The target is a C1q-like domain-containing protein from Cytobacillus, and the sequence used here may represent a single domain of it. The binding site lies mainly on β-strands and offers exposed backbone, acidic side chains and a neighbouring hydrophobic patch.

Target sequence: MIKIAYDPFGICKWLFTNQSAFRAVRNTNQRVTEDSDVVYTVEQLDINNEYNPETGIFRPKQDGVYSLNAAVGYIPDNLNEGYFITLGFEVNGNLVTQDTEIFPFGEGVTSVSTIIPLQENDSVKVVIRAPDGNIEGEVTRTRFEGALLVRQ

Starting binder, a 77-residue miniprotein: HRRRRKTRIRIKGAGDNAKDAFKDIFKEFGFDVSNFDEDNGNYSLDIDDEDDDDLDDRLEKVSRKLLKELIKLLKKQ

This is the structural model for those sequences.
């Protein structure tokens, strides 16, 4: 008989209860006409049910150091005019990391990533500043994902 | 205390001879360019600072001027 039914040292429980990962994407466009929260509406992974696809908010259920990554495909209303996109993470309403990418014309893809300590129930969301246009509903470009690296 | 804000600005596709032009634009708006990076016609600067009263305004203005310079460089090609 395999001994995995007994876990006297908590090894198997530790492996299942101390992980956190999520991946959310968007397969429909999101209209942008002002500074906006990016709402990734399709959960592909959320092992601890920490991401809400209705609000776009990740709320960790445990303290730790997290890796966070977000990206958007973007289609501005004017494909012949230059523009820039700023994509960032807000934690509890405070912008902590942002990337600005400059585009001379056409559609764009931009991303932002960070490694950051978070506390249980911190509110983490992706925010965008861009000219009038649409966040592209494309699962290979428009994504928000994260994982717990170090439990605290 | 506020968490430190980390900002990166990226310009892609500008070609190999844009380093000095973009670097000078960042300096004009008071940014430290010691970590300015050039790779294969792409350029970036990491800005690691707390959000000061004028930081958002300086970021907006530098981004607009970088965009204008990028368009100018691409029209010469």
């Amino acid at each position: 008989m395999i001994k995995i039914a007994y876990d006297p040292f908590g090894i198997c429980k530790w492996l299942f209860t101390n992980q956190s990962a999520f991946r959310a994407v968007r397969n429909t466009n999101q209209r942008v006409t002002e500074d906006s929260d990016v709402v990734y509406t399709v959960e592909q992974l959320d092992i601890n049910n920490e991401y809400n696809p209705e609000t776009g908010i990740f709320r960790p259920k445990q303290d730790g150091v997290y890796s966070l990554n977000a990206a958007v495909g973007y289609i501005p209303d004017n494909l012949n005019e230059g523009y820039f996109i700023t994509l960032g993470f807000e934690v509890n309403g405070n912008l902590v990391t942002q990337d600005t990418e400059i585009f001379p014309f056409g559609e764009g893809v931009t991303s932002v990533s960070t490694i950051i300590p978070l506390q249980e129930n911190d509110s983490v969301k992706v925010v965008i500043r861009a000219p009038d246009g649409n966040i592209e509903g494309e699962v290979t470009r428009t994504r928000f994902e994260g994982a717990l690296l170090v439990r605290q | 205390h506020r968490r430190r804000r980390k900002t990166r600005i990226r310009i892609k596709g500008a070609g190999d001879n844009a380093k000095d032009a973009f670097k000078d634009i960042f300096k004009e708006f008071g940014f430290d360019v010691s970590n300015f990076d050039e790779d294969n016609g792409n350029y970036s600067l990491d800005i690691d600072d707390e959000d000061d009263d004028d930081l958002d305004d300086r970021l907006e203005k530098v981004s607009r001027k970088l965009l204008k310079e990028l368009i100018k460089l691409l029209k010469k090609q």

In the starting model, the binder's first strand pairs with the target strand running from Val96 to Ile102, through the backbone of binder Lys6, Arg8 and Arg10. Binder Arg10 and Lys12 form salt bridges with target Asp99 and Glu101, respectively. The binder's second helix lies across target Phe84, Ile102 and Pro104, and its Glu60 pairs with target Arg129.

All structures and binding outcomes described here are computational predictions, and none has been measured. Each mutant is made from, and compared with, the best binder so far, called the template.

Leu74→Ala ranks worse than the starting template. Leu74, near the end of the binder's second helix, rests against target Pro104, whereas alanine makes no steady contact. The shorter side chain probably gives up some hydrophobic burial, and the contact between binder Arg8 and target Asp99 also disappears.

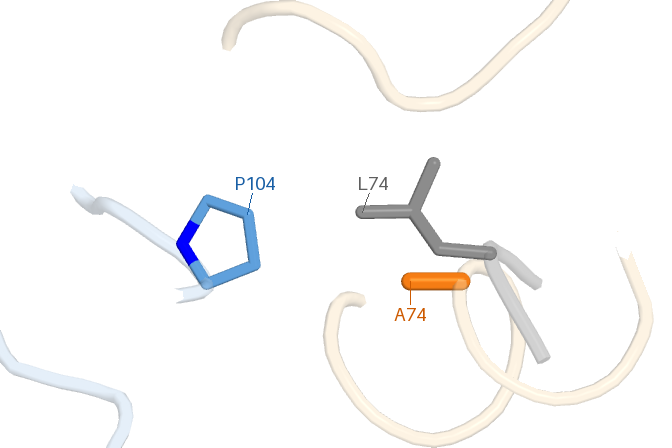
Leu74→Ala beside target Pro104, with the old side chain in gray, the new one in orange and target residues in blue. Only one of the repeated predictions is pictured each time, with dashes for its possible hydrogen bonds; a bond that most other predictions lack is treated as absent in the text.

With Leu45→Gln + Asp48→Glu, the modelled interface deteriorates sharply. Both positions lie in the binder's third strand without steady target contacts, yet the mutant cannot be placed reliably on the target. The contacts do not explain this, although replacing a leucine with a polar residue may disturb the binder's fold.

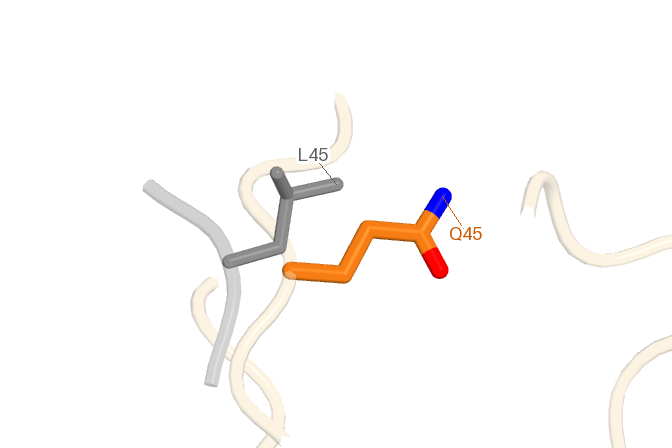
Leu45→Gln, with no target residue close enough to be drawn.

Lys12→His + Phe29→Tyr + Val33→Thr + Leu74→Ala ranks better and becomes the template. In place of the lysine's salt bridge, binder His12 hydrogen-bonds to target Glu101, pairs its backbone with target Ile102 and lies against target Phe103. Binder Ile11 and Leu70 also gain contact with target Ile102, and binder Leu67 with target Phe84. The other mutated residues make no steady target contact, so His12 is the likeliest contributor, but its effect is not isolated. Ala74 is carried forward despite being unfavourable alone.

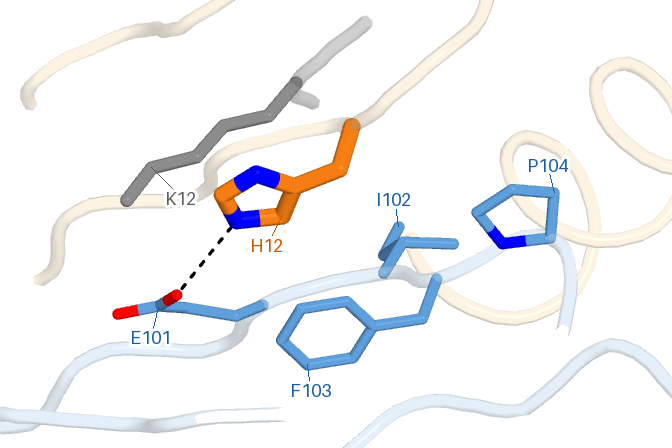
Lys12→His with target Glu101, Ile102, Phe103 and Pro104.

The predicted effect of Arg10→Thr + Leu59→Lys is strongly negative. In the template, binder Arg10 forms salt bridges with target Asp99 and Glu101 and hydrogen-bonds to the backbone of target Ser111, while Leu59 in the binder's second helix only grazes target Gln98. The mutant has no dependable binding arrangement. Threonine lacks arginine's reach and charge, a plausible cause, though the new lysine may contribute.

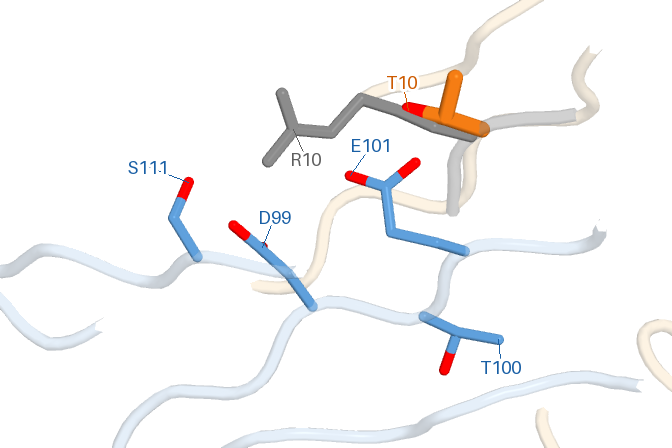
Arg10→Thr with target Asp99, Thr100, Glu101 and Ser111.

Ile9→Ala + Arg10→Gln + Leu66→Arg + Ala74→Gly ranks far lower, and its position on the target is uncertain. It removes the charge of binder Arg10 and introduces one where binder Leu66 meets the nonpolar target Ile102. Binder Ile9 has only marginal target contact and Ala74 none that persists, but trimming them could weaken the strand and helix. These effects cannot be separated.

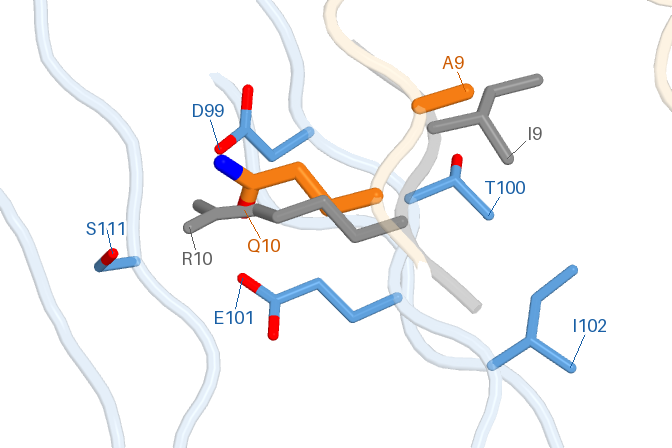
Arg10→Gln and Ile9→Ala, laid onto the template's pose, with target Asp99, Thr100, Glu101, Ile102 and Ser111.

Leu66→Tyr on its own ranks far worse. The leucine sits against target Ile102, and with tyrosine no reliable complex is predicted. The space between the binder's helix and the target strand may be unable to accommodate a larger, rigid ring with a polar tip.

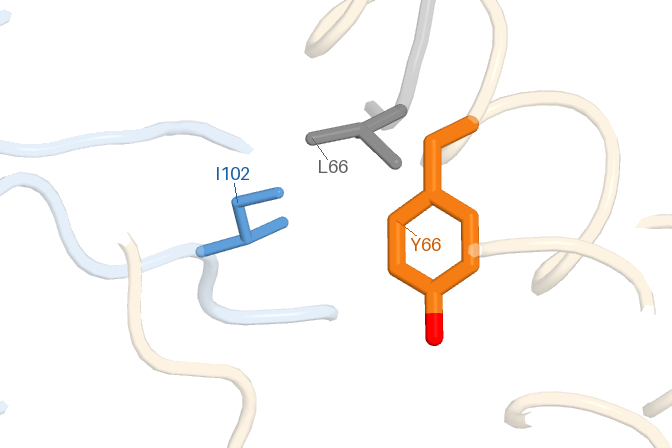
Leu66→Tyr beside target Ile102.

For Ile9→Val + Asp51→Pro + Leu67→Arg + Leu70→Phe, the modelled interface deteriorates greatly, leaving no well-defined complex. In the template, binder Leu67 covers target Gly82, Tyr83, Phe84 and Ile102, and binder Leu70 covers target Ile102, Phe103 and Pro104. A charge and a bulky ring probably fit this hydrophobic patch poorly. Binder Ile9 and the loop residue Asp51 only brush the target, but their mutations may also matter.

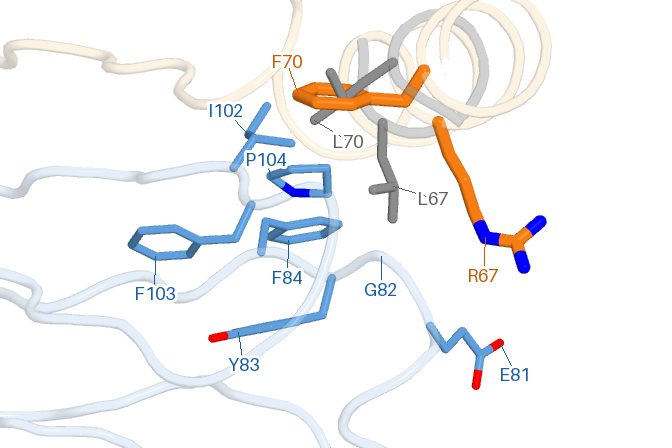
Leu67→Arg and Leu70→Phe, laid onto the template's pose, with target Glu81 to Phe84 and Ile102 to Pro104.

Arg8→Tyr + Ile9→Tyr + Asp51→Met + Leu66→Val ranks about the same, and the template is kept. Binder Tyr8 preserves the backbone pairing and lies against target Thr97 as well as Asp99, while binder Tyr9 makes fuller contact with target Thr100 and Ile102. Binder Val66 still reaches target Ile102, although binder Ile11 no longer does, and binder Met51 remains peripheral. Gains and losses may cancel.

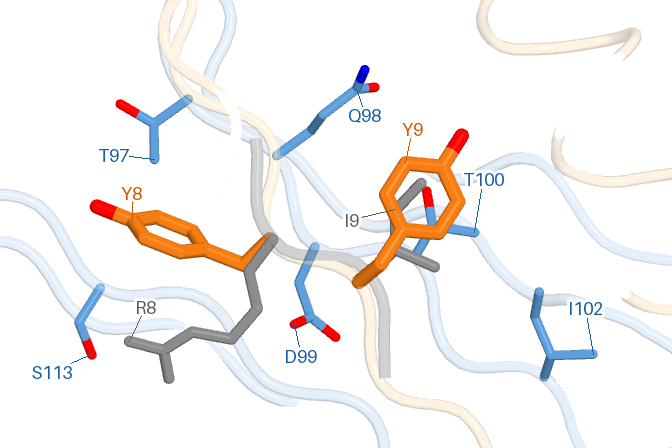
Arg8→Tyr and Ile9→Tyr with target Thr97 to Thr100, Ile102 and Ser113.

Leu70→Ile has a strongly negative predicted effect. The leucine fits against target Ile102, Phe103 and Pro104, whereas the mutant cannot be positioned with confidence. Because the two side chains match in size and are similarly hydrophobic, shape is the likely issue: isoleucine branches closer to the backbone and is less suited to a helix.

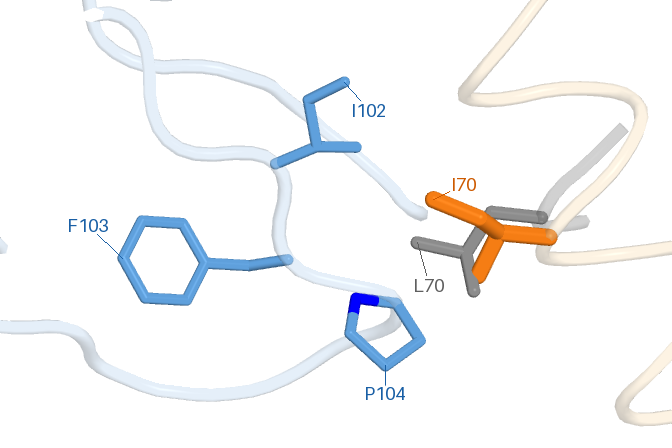
Leu70→Ile with target Ile102, Phe103 and Pro104.

Arg8→Gln ranks far lower. Arginine lies along target Asp99 while its backbone pairs with target Gln98 and Thr100. Glutamine keeps the Thr100 pairing and makes a backbone hydrogen bond to Asp99, but the Gln98 pairing is lost, as is the hydrogen bond from binder Thr7 to that residue. Since tyrosine is tolerated here in combination, the cause may be poorer side-chain packing and looser strand pairing as much as lost charge.

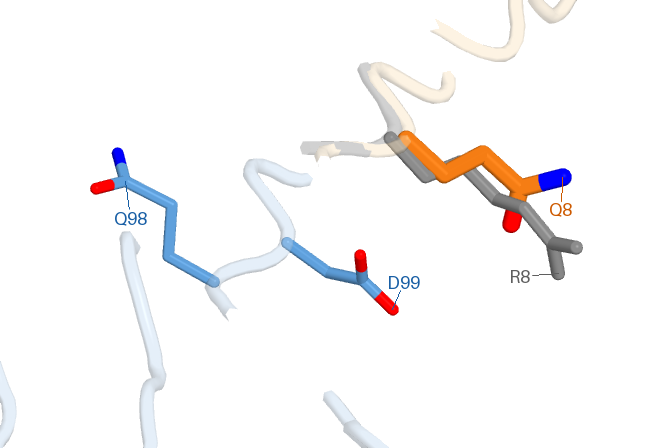
Arg8→Gln with target Gln98 and Asp99.

The modelled interface deteriorates severely with Arg5→Tyr. Arg5, early in the binder's first strand, rests on target Leu95 and Gln98, whereas tyrosine only skims Leu95. Some new hydrogen bonds appear nearby, but binder Lys6 loses its backbone pairing with target Val96 and Gln98. This suggests that the long, flexible arginine helps hold this end of the strand in place.

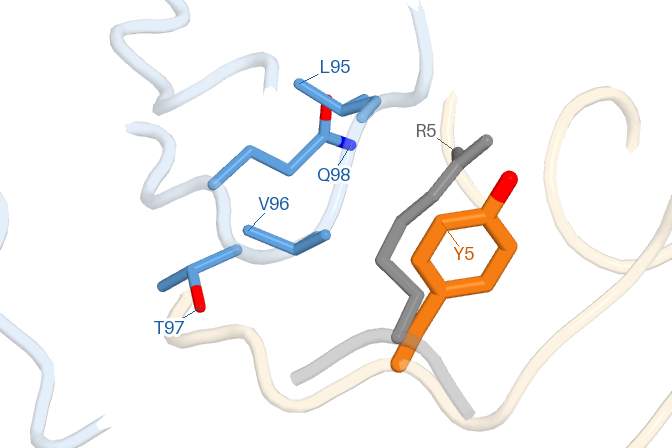
Arg5→Tyr with target Leu95, Val96, Thr97 and Gln98.

Arg8→Pro ranks far worse and yields no trustworthy model of the complex. The backbone at binder position 8 normally hydrogen-bonds with target Gln98 and Thr100. Proline has no amide hydrogen to donate and restricts backbone geometry, so it probably interrupts the pairing at its centre.

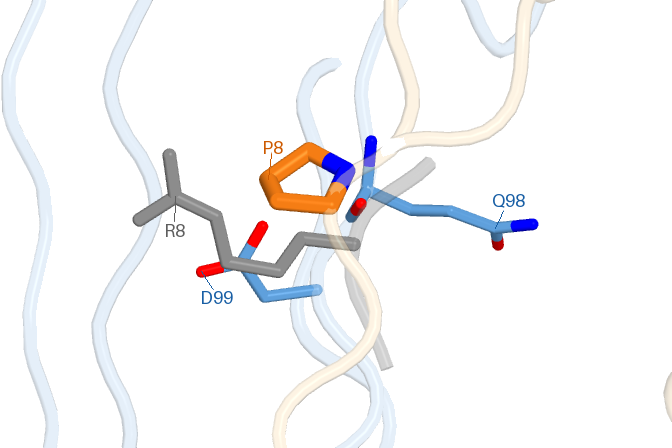
Arg8→Pro, laid onto the template's pose, with target Gln98 and Asp99.

For Arg10→Tyr, the predicted effect is large and negative. Tyrosine retains the backbone pairing with target Thr100 and Ile102 and still touches target Glu101, but the salt bridges and the hydrogen bond to target Ser111 are gone. Binder Arg8, Ile11 and Leu67 also lose contacts. Backbone pairing thus appears insufficient without a positive side chain here, facing the target's acidic pair.

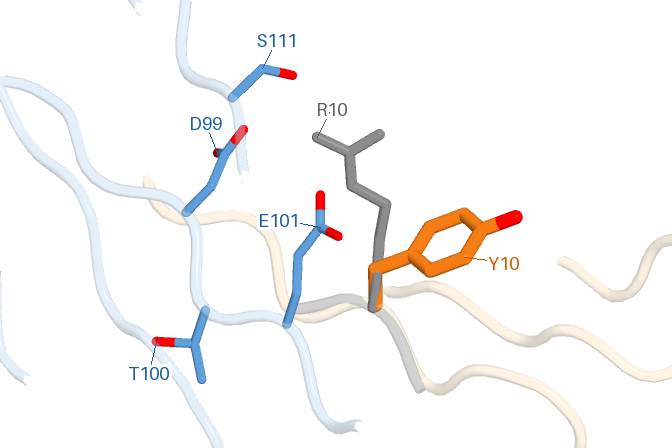
Arg10→Tyr with target Asp99, Thr100, Glu101 and Ser111.

His12→Phe ranks lower. Phenylalanine keeps the backbone pairing with target Ile102 and the contact with target Phe103, but it can only lean against target Glu101, to which histidine hydrogen-bonds. A ring that also carries a polar group seems to suit this mixed acidic and aromatic surface better.

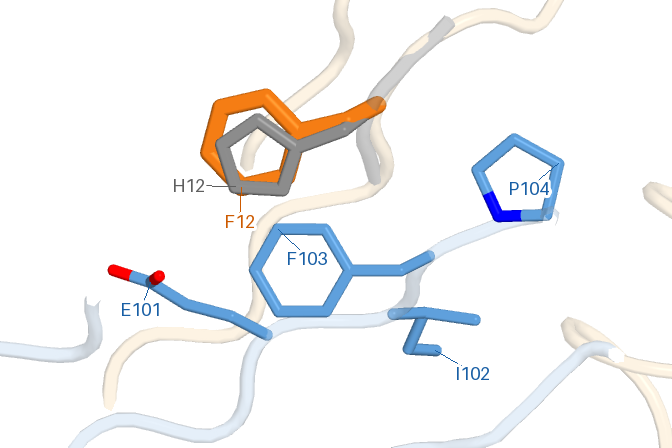
His12→Phe with target Glu101, Ile102, Phe103 and Pro104.

Arg10→Glu + Leu70→Met ranks far worse, with no reliable placement on the target. Glutamate puts a negative charge beside target Asp99 and Glu101, where repulsion is expected. Methionine also changes the shape presented to target Ile102, Phe103 and Pro104, and either mutation could account for the result.

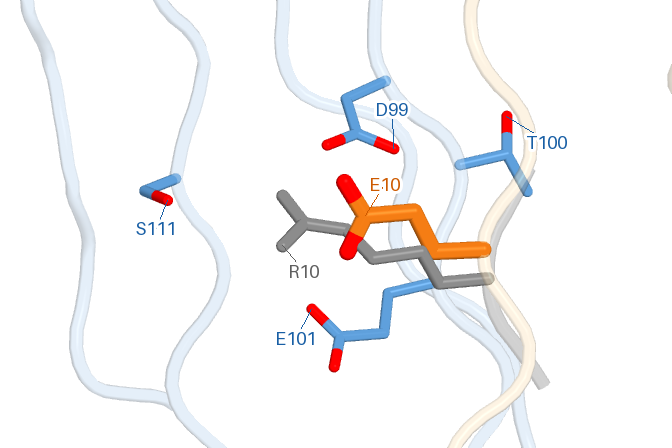
Arg10→Glu with target Asp99, Thr100, Glu101 and Ser111.

With Ser44→Glu, the modelled interface improves, and this mutant becomes the template. Position 44 lies in the binder's third strand, and neither residue contacts the target steadily. The contact gained is elsewhere, between binder Arg5 and target Val96. The effect is presumably indirect, and the contacts do not reveal its mechanism.

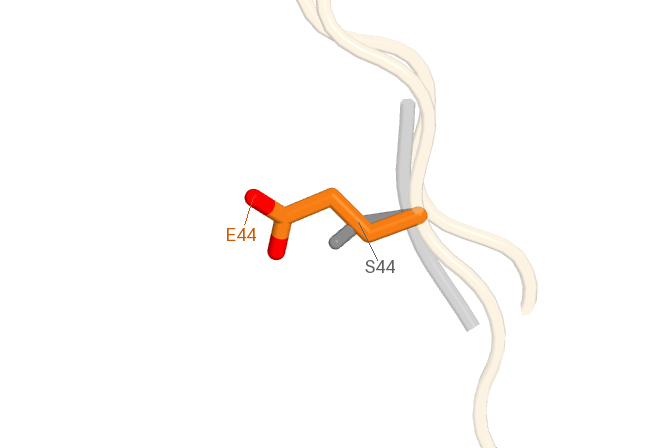
Ser44→Glu, with no target residue near enough to be shown.

Arg5→Trp + Arg8→Asn ranks far lower than the new template. Binder Trp5 still touches target Leu95 and Gln98 but lacks arginine's hydrogen bond to the Leu95 backbone and its contact with target Val96. Binder Asn8 keeps its strand pairing but exchanges packing against target Asp99 for a backbone hydrogen bond. Binder Lys6 no longer pairs with target Val96, suggesting fraying like that seen with Arg5→Tyr, although both mutations may contribute.

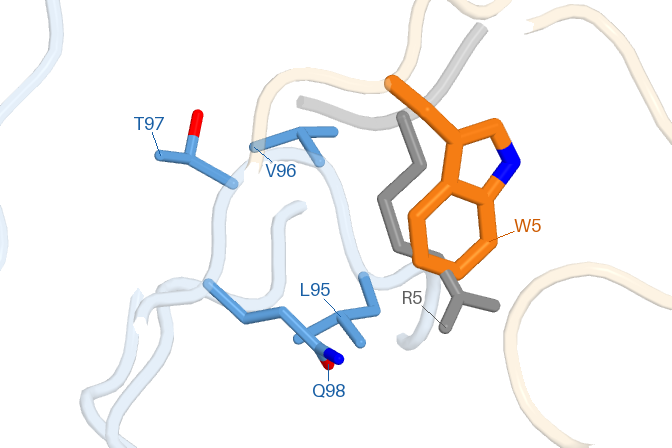
Arg5→Trp with target Leu95, Val96, Thr97 and Gln98.

The predicted effect of Lys6→Arg + Leu67→Asn is strongly negative, and the binder shifts on the target. Binder Asn67 leaves the leucine's hydrophobic site, touching target Glu81 and hydrogen-bonding to the backbone of target Asn80 and Pro104. Binder Arg6 loses the pairing with target Val96 and Gln98, and new contacts around target Ile102 and Pro104 do not compensate. Loss of a nonpolar anchor could drive the shift, but neither mutation is tested alone.

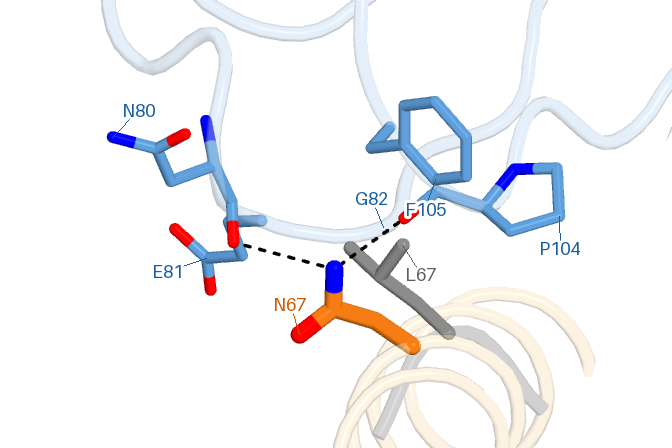
Leu67→Asn, with the template laid onto the new pose, beside target Asn80, Glu81, Gly82, Pro104 and Phe105.

Thr7→Val + Gly13→Asp ranks higher and is carried forward. Binder Val7 stays against target Gln98 without threonine's hydrogen bond, and Asp13, in the loop after the binder's first strand, reaches target Pro104 where glycine has no steady contact. Valine's preference for strands and the added loop contact may both help, but their contributions are not separated.

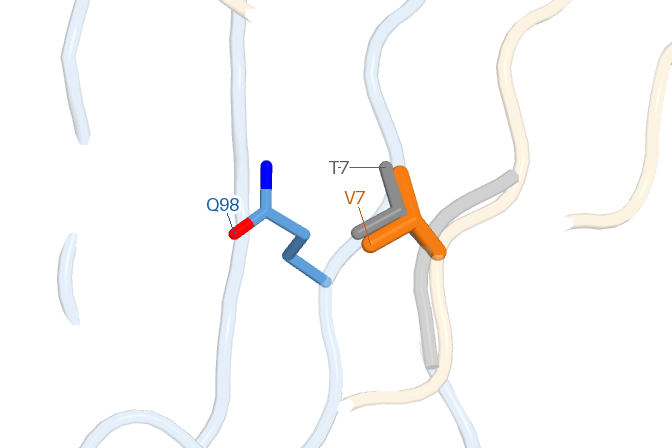
Thr7→Val beside target Gln98.

This last mutant is the best design overall, ranking far better than the start with a confidently predicted interface. It carries Thr7→Val + Lys12→His + Gly13→Asp + Phe29→Tyr + Val33→Thr + Ser44→Glu + Leu74→Ala.

Final sequence: HRRRRKVRIRIHDAGDNAKDAFKDIFKEYGFDTSNFDEDNGNYELDIDDEDDDDLDDRLEKVSRKLLKELIKLAKKQ

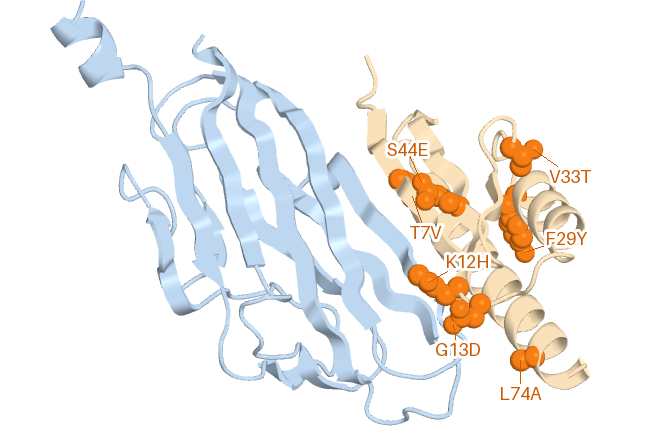
The final complex, with the target in pale blue, the binder in pale orange and side chains that differ from the start as orange spheres.

The predictions favour a binder that pairs an unbroken strand with target Val96 to Ile102, through the backbone of binder positions 6, 8, 10 and 12. Arginine is preferred at binder position 5, over target Leu95 to Gln98, and at position 10, facing the acidic patch. It also suits position 8, although tyrosine is tolerated there in combination. In the final model, binder Arg8 forms salt bridges with target Asp99 and Glu101, and binder Arg10 with Glu101. Histidine at binder position 12 serves both target Glu101 and Phe103, and binder Val7 and Asp13 are favoured as a pair.

On the binder's second helix, the predictions favour aliphatic side chains at positions 66, 67 and 70, all leucine in the final design, over the patch formed by target Phe84 and Ile102 to Pro104. Binder Ser63 and Arg64 also contact target Phe84, and binder Glu60 pairs with target Arg129, but these positions are untested. Single mutations argue against tyrosine at binder positions 5, 10 and 66, proline or glutamine at 8, phenylalanine at 12 and even isoleucine at 70. Combined mutations suggest, less directly, avoiding a negative charge at 10 and polar or charged residues at 66 and 67.